Side-chain recognition in a minibinder against a calcineurin-like phosphoesterase domain

The target is a calcineurin-like phosphoesterase domain-containing protein from Desulfosarcina ovata, possibly a single domain of it. All structures here are computed, and every effect on binding is inferred from the modelled interface rather than measured.

Target sequence: MVVFVIKPSGWMTPLDANNLPQFSYVHKPAGSPDEIQTYRGLEPTGDLPESVDFPLYKTRNSRWFNAIVTGDTQVYNDREINYLRDSLVKSVKGADALFCIAEGDNVGDDLSLYPRYLEVMSQMGLPIYYVPGNHDLDYDATSDNDSFDTFKSYIGATYYAFNYGDVHFVVLDSVEYPSESTDGSYNGVISDEQMAWLANDLAFVPMDHLVVLNMHIPIVSDVDSTSTKHQVDNREALYT

Starting design, 77 residues: RRPFVVVVSGGPFDDDDDDDDDDGVVFFSLNADGLFLAFLLTIDRDRREVRLEPLFAADKDGNDVDDVRATFEFSFS

Computed backbone of the complex, before any changes:
């Protein structure tokens, strides 16, 4: 279970040392199951606390703004993290932008790279919102509910929303890790839980606001109607 | 159905066009395997404009790629 605040326009969350917005609480009383062994997973959280508080600080608001959007950084080793630091991050540092959205596949397959990857990305000098990608999965997981436990332990929520100006930004988890997968095979699916959450979330968004959906596996593909790895299976429900 | 929806995707996806094929829905695909890519998303609600313009591209071995100056601009009416 993940509890999060939907940041209102004109306010900002605290940031951690890696410029990661602090707006969610991950609750997993027993932590990750024993089969999650290659990477750290989630530690047991125990009982649900009586309250979880999300402080907010007043900030500027505008109907005009910039953000940075990054594609698949997908770094496989420290050498590629060095190139990320010295190329992309250095080049965009100082851009007139309010935040960055990283659109999934943040690391290749080695989730132990997250501490350094997150530190390097933070050198952009602005808040960064992360989208989970298929390379961010715990391949040891035997259930989709556990497949992003390491991502959650380093980064946080796999789907959420935040606002700036007259814009509602949504991050969706479009990756399903089927229980039979042992090799990192995945499907493009937005879960029924997310679809129900999204429908409820959008009901509170004014009709004249722009909605920006961010997801790793796209909801539209014209290439291969028989492949589920590159197309969200329930995309039609997303449009209702 | 909302008249103003933008979808941004960073995942594996063939070169897809950014054609607006439905009222107020615009799709961006940011997939370029083997590249570090960054884009500037500009939102101007007063002008009803959304732009996604390339800021940076290089391969993941540290070699520069050719200049990526294509800009995608959309107006919502």
């Amino acid at each position: 279970m993940v509890v999060f605040v939907i940041k209102p326009s004109g306010w900002m969350t605290p940031l951690d040392a890696n410029n990661l917005p602090q707006f969610s609480y991950v609750h997993k009383p027993a932590g990750s199951p024993d089969e999650i062994q290659t990477y750290r997973g989630l530690e047991p959280t125990g009982d649900l606390p009586e309250s979880v508080d999300f402080p907010l600080y007043k900030t500027r608001n505008s109907r005009w703004f910039n953000a940075i959007v990054t594609g698949d950084t997908q770094v496989y080793n420290d050498r590629e993290i060095n190139y990320l630091r010295d190329s992309l991050v250095k080049s965009v540092k100082g851009a007139d932008a309010l935040f960055c959205i990283a659109e999934g596949d943040n690391v290749g397959d080695d989730l132990s790279l997250y501490p350094r990857y997150l530190e390097v990305m933070s050198q952009m000098g602005l808040p960064i919102y992360y989208v989970p990608g298929n390379h961010d999965l715990d391949y040891d997981a035997t259930s989709d509910n556990d497949s992003f436990d390491t991502f959650k332990s380093y980064i946080g929520a796999t789907y959420y929303a935040f606002n700036y100006g007259d814009v509602h930004f949504v991050v969706l988890d479009s990756v399903e890790y089927p229980s039979e997968s042992t090799d990192g095979s995945y499907n493009g699916v937005i879960s029924d839980e997310q679809m129900a959450w999204l429908a409820n979330d959008l009901a509170f968004v004014p009709m004249d606001h722009l909605v920006v959906l961010n997801m790793h596996i796209p909801i539209v593909s014209d290439v291969d109607s028989t492949s589920t790895k590159h197309q969200v299976d329930n995309r039609e429900a997303l449009y209702t | 159905r909302r008249p103003f929806v933008v979808v941004v995707s960073g995942g594996p996806f063939d070169d897809d066009d950014d054609d607006d094929d439905d009222d107020g829905v615009v799709f961006f695909s940011l997939n370029a395997d083997g590249l570090f890519l960054a884009f500037l998303l500009t939102i101007d609600r007063d002008r009803r404009e959304v732009r996604l313009e390339p800021l940076f591209a290089a391969d993941k071995d540290g070699n520069d790629v050719d200049d990526v100056r294509a800009t995608f601009e959309f107006s919502f009416s």

The starting binder pairs its strands with the target's. Its first strand and flanking loops make backbone hydrogen bonds along target Val211 to His216, while its third strand runs beside target Phe65 to Gly71. Binder Phe36, Leu55 and Phe56 rest against the target helix spanning Tyr83 to Val92. Each candidate carries substitutions in the best binder so far, called the parent.

1. Phe56Val leaves predicted affinity about the same. The phenylalanine, on the binder's fourth strand, covers target Ser87, Leu88 and Ser91, whereas valine reaches only Leu88. The lost contacts with the polar serines seem to contribute little. The starting design remains the parent.

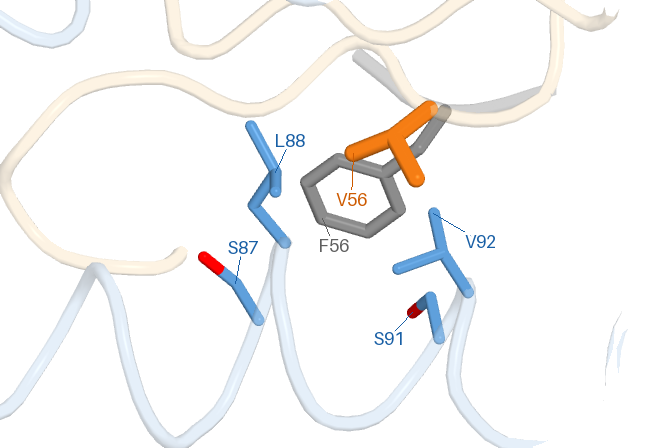
Phe56Val beside target Ser87, Leu88, Ser91 and Val92, with the old side chain gray, the new one orange and target residues blue. These views use one predicted model apiece and draw its polar contacts as dashes; only those that persist from model to model count as bonds in the text.

2. With Val8Ile, predicted affinity holds steady. This first-strand residue keeps its backbone bonds to target Leu213 and Met215 and its contact with Glu103, and the longer side chain also reaches Val212. There is evidently room for another methylene group, but no clear reward, and valine stays.

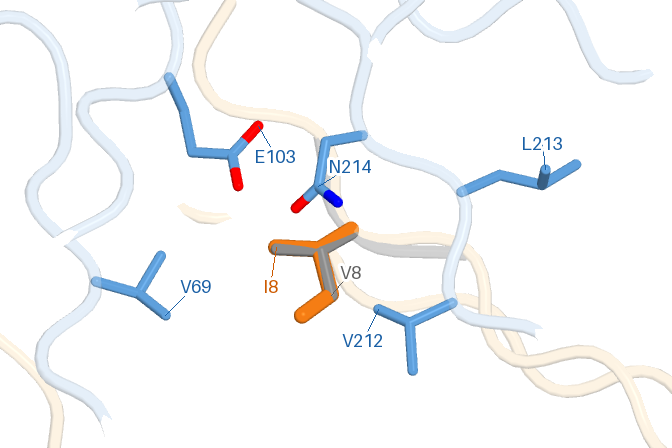
Val8Ile with target Val69, Glu103, Val212, Leu213 and Asn214.

3. Phe4Leu/Leu41Ile/Ile43Val lowers predicted affinity. Binder Leu4 still lies against target Leu210, and the backbone pairing survives at each site. On the third strand, however, Ile41 loses side-chain contact with target Ala67, and the shorter Val43 no longer reaches target Phe169 or Leu210. Thinner hydrophobic packing is a plausible cause, although no single substitution can be blamed. The parent is kept.

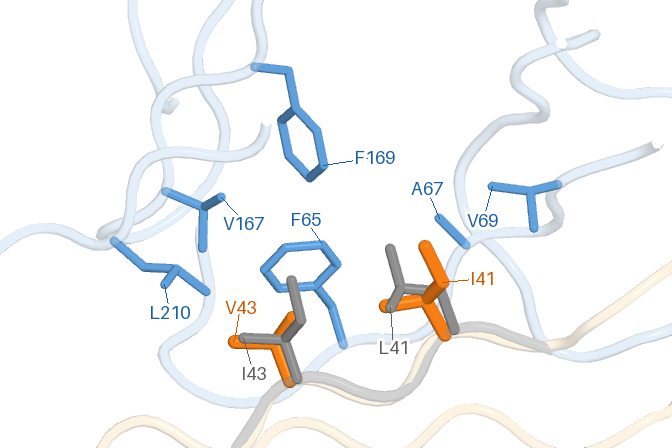
Ile43Val and Leu41Ile with target Phe65, Ala67, Val69, Val167, Phe169 and Leu210.

4. Predicted affinity falls sharply with Leu37Lys/Leu41Arg/Lys60Leu, and the candidate is dropped. The complex cannot be modelled reliably, so only the old contacts offer clues. Binder Leu37 pairs with target Gly71, Leu41 packs against target Ala67 and Val69, and Lys60 hydrogen-bonds to the backbone of target Thr73. A charged arginine in the nonpolar site at 41 is one likely liability, and the lysine's lost bond may be another.

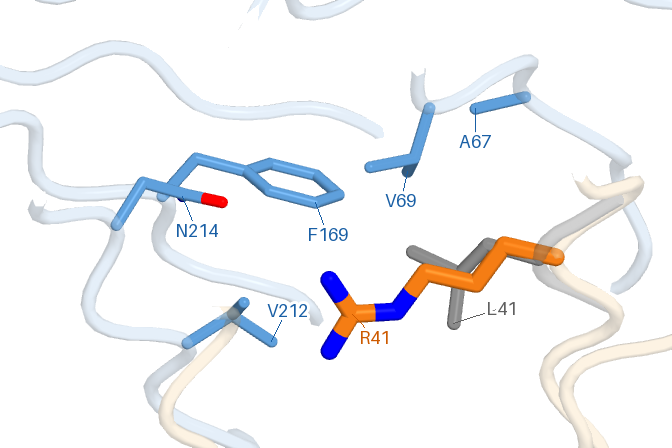
Leu41Arg with target Ala67, Val69, Phe169, Val212 and Asn214.

5. Leu41Met makes no appreciable difference to predicted affinity. Methionine keeps the backbone bond to target Ala67 and packs on Val69, giving up side-chain contact with Ala67. That loss is therefore tolerable, at least when the replacement is flexible and nonpolar. Leucine is retained.

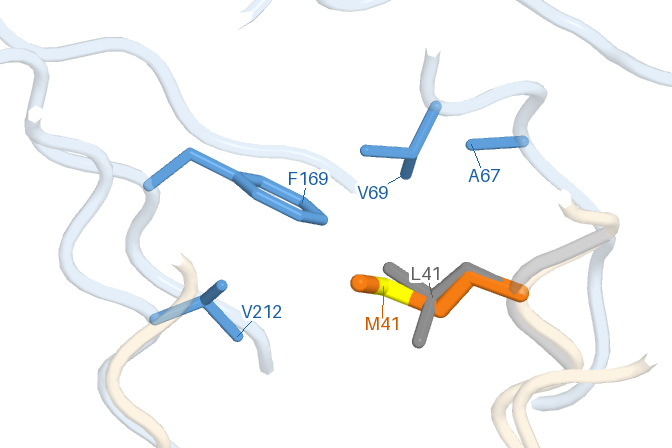
Leu41Met with target Ala67, Val69, Phe169 and Val212.

6. For Phe4Tyr/Asp16Tyr/Asp61Glu, predicted affinity is essentially unchanged. Binder Tyr4 still pairs with target Val211 but leaves Leu210, and loop position 16 has no lasting target contact with either residue. Binder Glu61 trades the aspartate's salt bridge to target Arg79 for packing on Tyr83. These changes are either small or offsetting, and none is adopted.

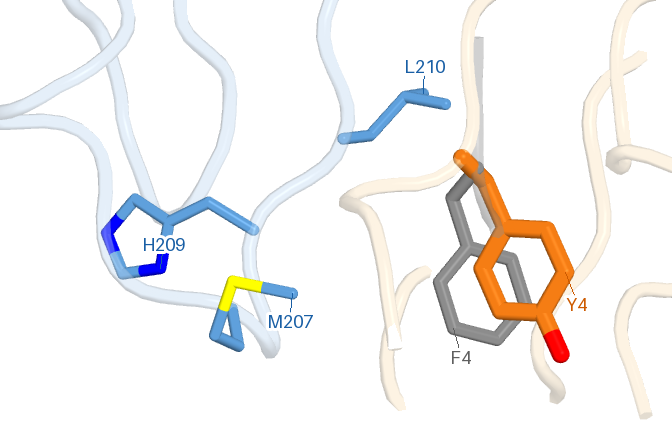
Phe4Tyr with target Met207, His209 and Leu210.

7. Val5Ile neither raises nor lowers predicted affinity noticeably. Both residues are branched, nonpolar and well suited to a strand, and both pack on target Leu213. The added carbon finds no new partner, so the parent stands.

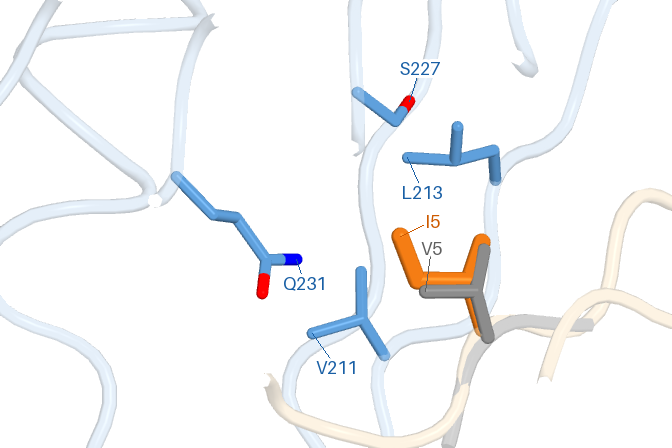
Val5Ile with target Val211, Leu213, Ser227 and Gln231.

8. Predicted affinity stays level with Pro12Ser/Phe36Ile/Arg45Asp. Binder position 12 only grazes target Pro218, before and after. Phe36 sits among target Thr73, Val75, Tyr83, Leu84 and Leu88, where isoleucine makes little contact. In the loop after the third strand, Asp45 replaces a like-charge encounter with target Arg63 by a salt bridge, but it approaches the negative Asp166 and loses the arginine's contacts with Val167, Asp208 and Leu210. Gains may be masking losses, so this does not show that Phe36 is dispensable. The parent is unchanged.

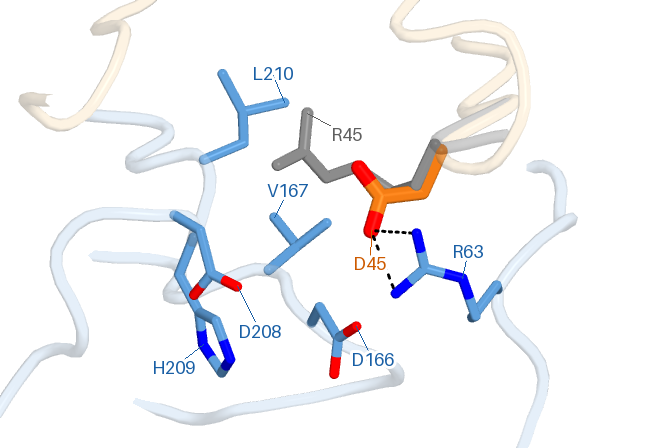
Arg45Asp with target Arg63, Asp166, Val167, Asp208, His209 and Leu210.

9. Val25Gly has little effect on predicted affinity. The valine, on the binder's second strand, merely brushes target Tyr239, and glycine makes no persistent contact. So marginal an interaction apparently costs little to remove, but nothing is gained and valine remains.

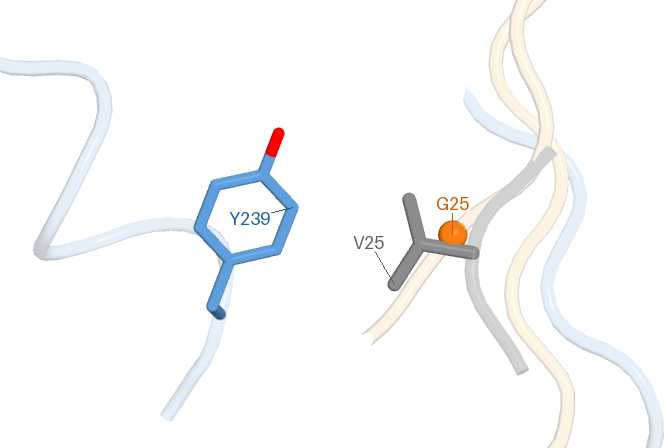
Val25Gly beside target Tyr239.

10. Ser9Tyr/Ile43Leu/Lys60His brings a steep fall in predicted affinity, with no trustworthy pose. In the parent, binder Ser9 hydrogen-bonds to the backbone of target His216 beside Pro218, where a tyrosine may be too bulky. Leucine branches differently from Ile43 and may fit less well against target Phe65, Val167, Phe169 and Leu210. Histidine may be too short to reproduce the bond from binder Lys60 to target Thr73. These possibilities cannot be separated, and all are set aside.

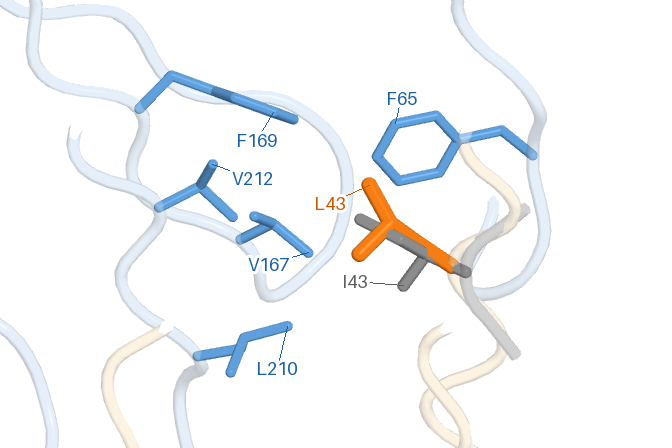
Ile43Leu with target Phe65, Val167, Phe169, Leu210 and Val212.

11. Leu37Ile gives much the same predicted affinity as the parent. This third-strand residue keeps its backbone bond to target Gly71 and now also packs against it. The pairing is indifferent to which isomer is present, and the extra contact does not earn isoleucine a place.

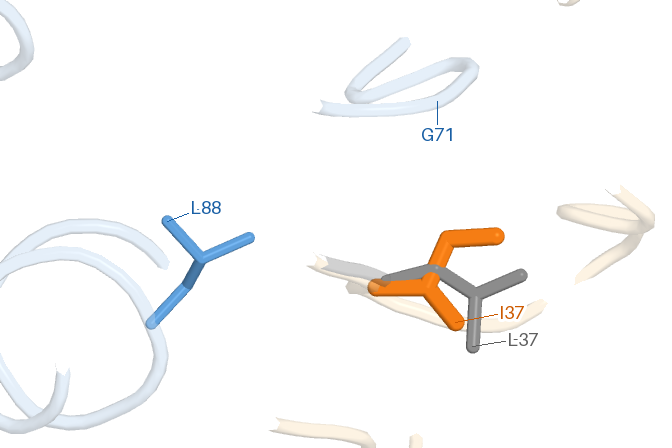
Leu37Ile with target Gly71 and Leu88.

12. After Phe13Gly, predicted affinity is about where it was. The ring, in the loop beyond the binder's first strand, lies on target Pro218 and Val220, and glycine gives up both contacts. A visible hydrophobic contact can evidently matter little to the prediction. Phenylalanine stays in the parent.

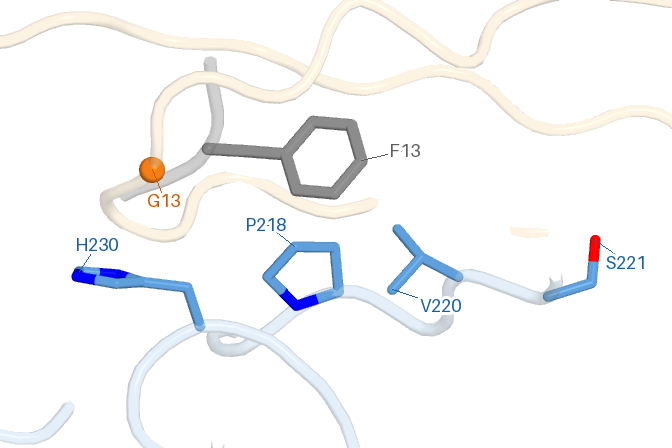
Phe13Gly with target Pro218, Val220, Ser221 and His230.

13. Leu41Tyr causes predicted affinity to fall steeply and is discarded. No dependable pose emerges, and here one substitution is responsible. The site against target Ala67 and Val69 accepts leucine or methionine, so the likely difficulty is tyrosine's rigid bulk, its polar hydroxyl, or both. This also fits the suspicion about arginine in candidate 4.

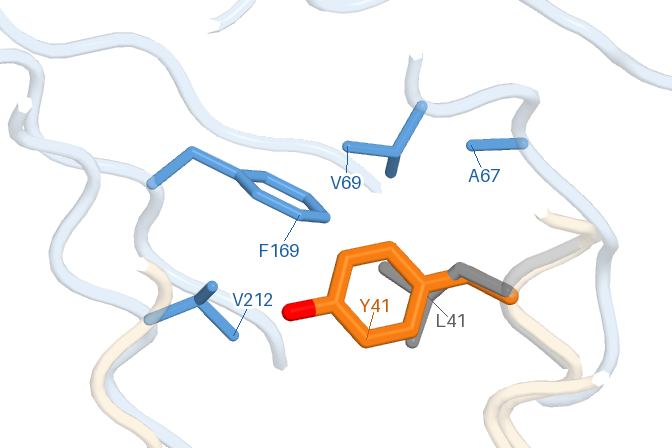
Leu41Tyr with target Ala67, Val69, Phe169 and Val212.

14. With Val5Ile/Thr42Ser/Arg45Met, predicted affinity rises. Binder Ile5 now packs on target Leu210 and makes backbone bonds to Val211 and Leu213, while binder Ser42 preserves the threonine's hydrogen bond to target Asn66. Met45 keeps the backbone bonding to target Arg63 and the packing on Arg63, Val167 and Leu210. It loses the bond to Asp208 but adds contacts with Asp166 and His209.

A long neutral side chain plausibly suits this site, since arginine there faces like-charged target Arg63 and aspartate faces Asp166. Still, methionine is not tested alone, and Val5Ile by itself makes no difference, so the gain belongs to the combination. This candidate becomes the parent.

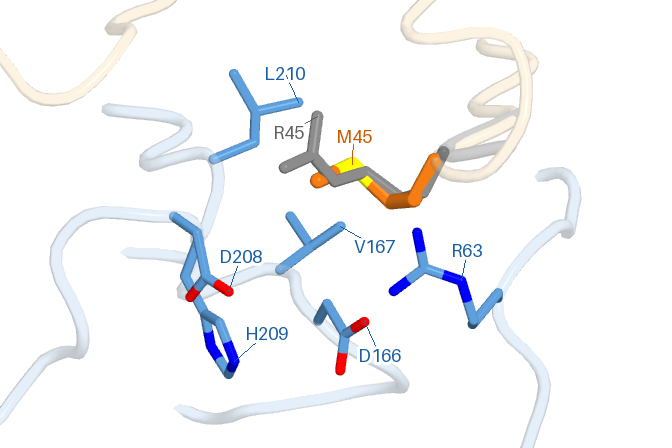
Arg45Met with target Arg63, Asp166, Val167, Asp208, His209 and Leu210.

15. Leu40Ile/Ile43Asn/Leu55Ile sends predicted affinity far below that of the new parent and yields no reliable complex. Binder Leu40 packs on target Asn66 and Leu55 on target Val92, and both replacements stay nonpolar. Asparagine at 43 is the more drastic change, bringing a polar amide to the hydrophobic surface of target Phe65, Val167 and Leu210. It is the leading suspect, though unproven, and none of the substitutions is kept.

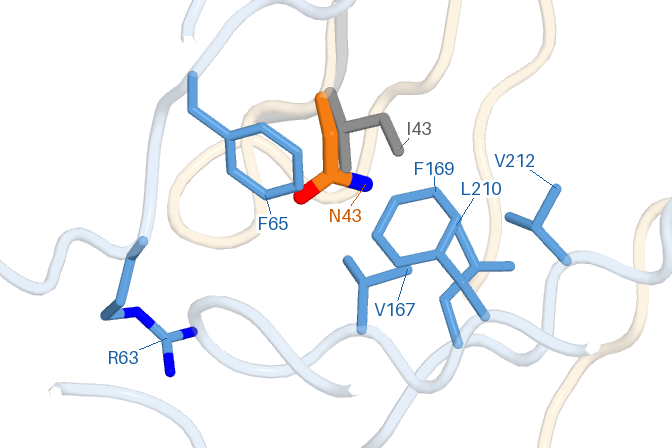
Ile43Asn with target Arg63, Phe65, Val167, Phe169, Leu210 and Val212.

16. Phe39Tyr raises predicted affinity. This third-strand residue makes the same backbone bond to target Val69 as before, and its new hydroxyl has no evident target partner. Elsewhere, binder Lys60 gains a hydrogen bond to the backbone of target Asp72. The effect may be indirect, as the local contacts do not explain it. Tyrosine is carried forward into the parent.

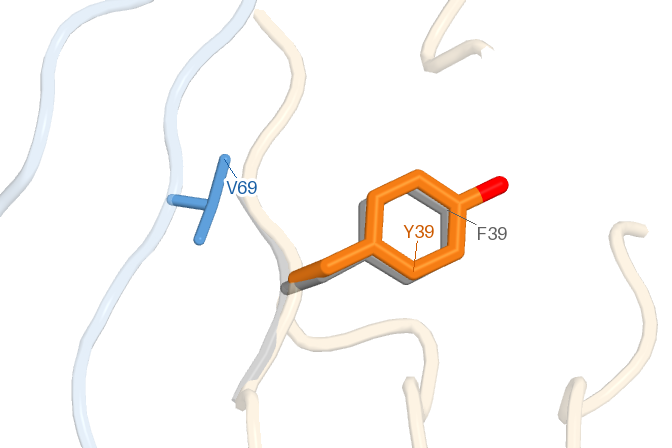
Phe39Tyr beside target Val69.

17. Predicted affinity scarcely moves with Phe76Trp. Either ring, on the binder's fifth strand, packs against target Leu210. The larger one adds no partner, and contacts lapse elsewhere, including those of binder Ala32 with target Asp72 and binder Arg48 with target Asp208. Phenylalanine is retained.

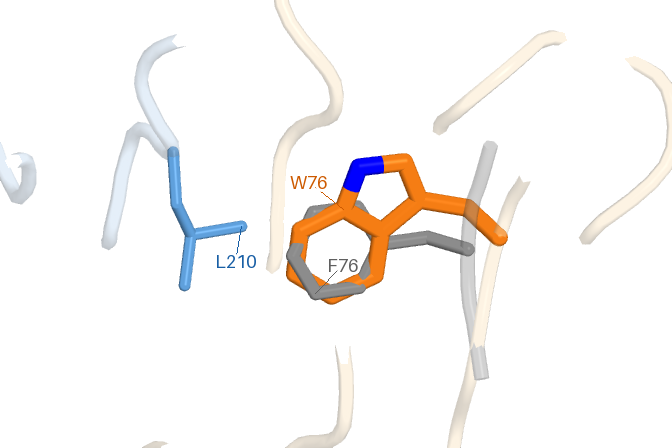
Phe76Trp beside target Leu210.

18. Phe4Asp/Ile5Trp/Val8Trp produces a large fall in predicted affinity. The binder shifts, and positions 4 and 8 lose their backbone pairing with target Val211, Leu213 and Met215. Binder Asp4 lands near like-charged target Asp222, Trp5 finds no stable contact, and Trp8 only skims target Ile219 and Val220. Binder Gly24 pairs with target Val211 instead. A charge and bulky rings together seem incompatible with the original strand pairing, and the parent is kept.

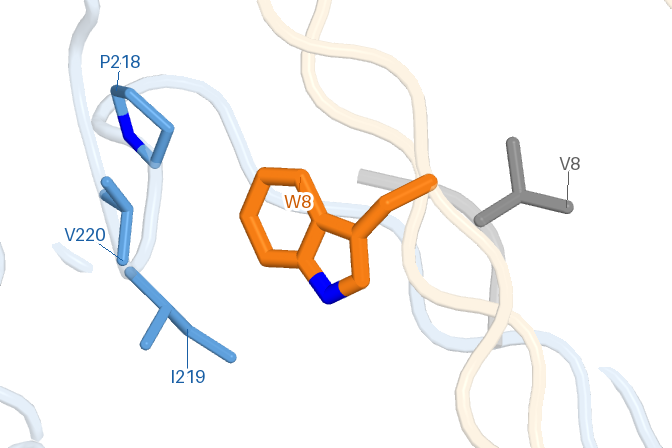
Val8Trp with target Pro218, Ile219 and Val220, the old binder laid onto the new pose.

The best design overall is candidate 16, which differs from the start by Val5Ile/Phe39Tyr/Thr42Ser/Arg45Met. Its predicted affinity is far higher than the starting design's, and its interface is modelled with confidence.

Final design: RRPFIVVVSGGPFDDDDDDDDDDGVVFFSLNADGLFLAYLLSIDMDRREVRLEPLFAADKDGNDVDDVRATFEFSFS

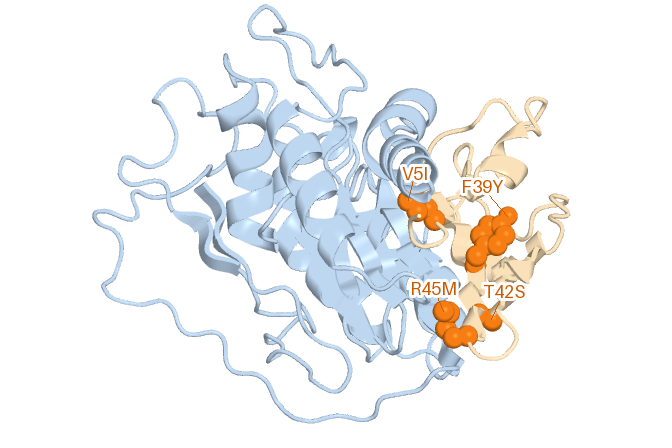
The whole final complex, with the target pale blue, the binder pale orange and side chains that differ from the start as orange spheres.

For this target, the predictions favor a binder that pairs backbone to backbone along both Val211 to His216 and Phe65 to Gly71 of the target. Binder positions 5 and 8 accept compact branched residues, valine or isoleucine, with a nonpolar ring retained at 4. Position 41 suits leucine or methionine against target Ala67 and Val69. Position 43 is best left as isoleucine against target Phe65, Val167 and Leu210, since every candidate altering it has lower predicted affinity, although always alongside other changes. The same caution applies to binder Lys60, which bonds to the backbone of target Asp72 to Gln74.

The models also favor tyrosine at binder position 39, and neutral methionine at 45 in company with Ile5 and Ser42. Binder Phe36 and Phe56 cover the target helix around Leu88, though 56 tolerates valine, and positions 13 and 25 can lose their side chains with little predicted effect. The changes to avoid are tyrosine and probably a charge at 41, probably a shorter or polar residue at 43, and combined charge and bulk in and beside the binder's first strand.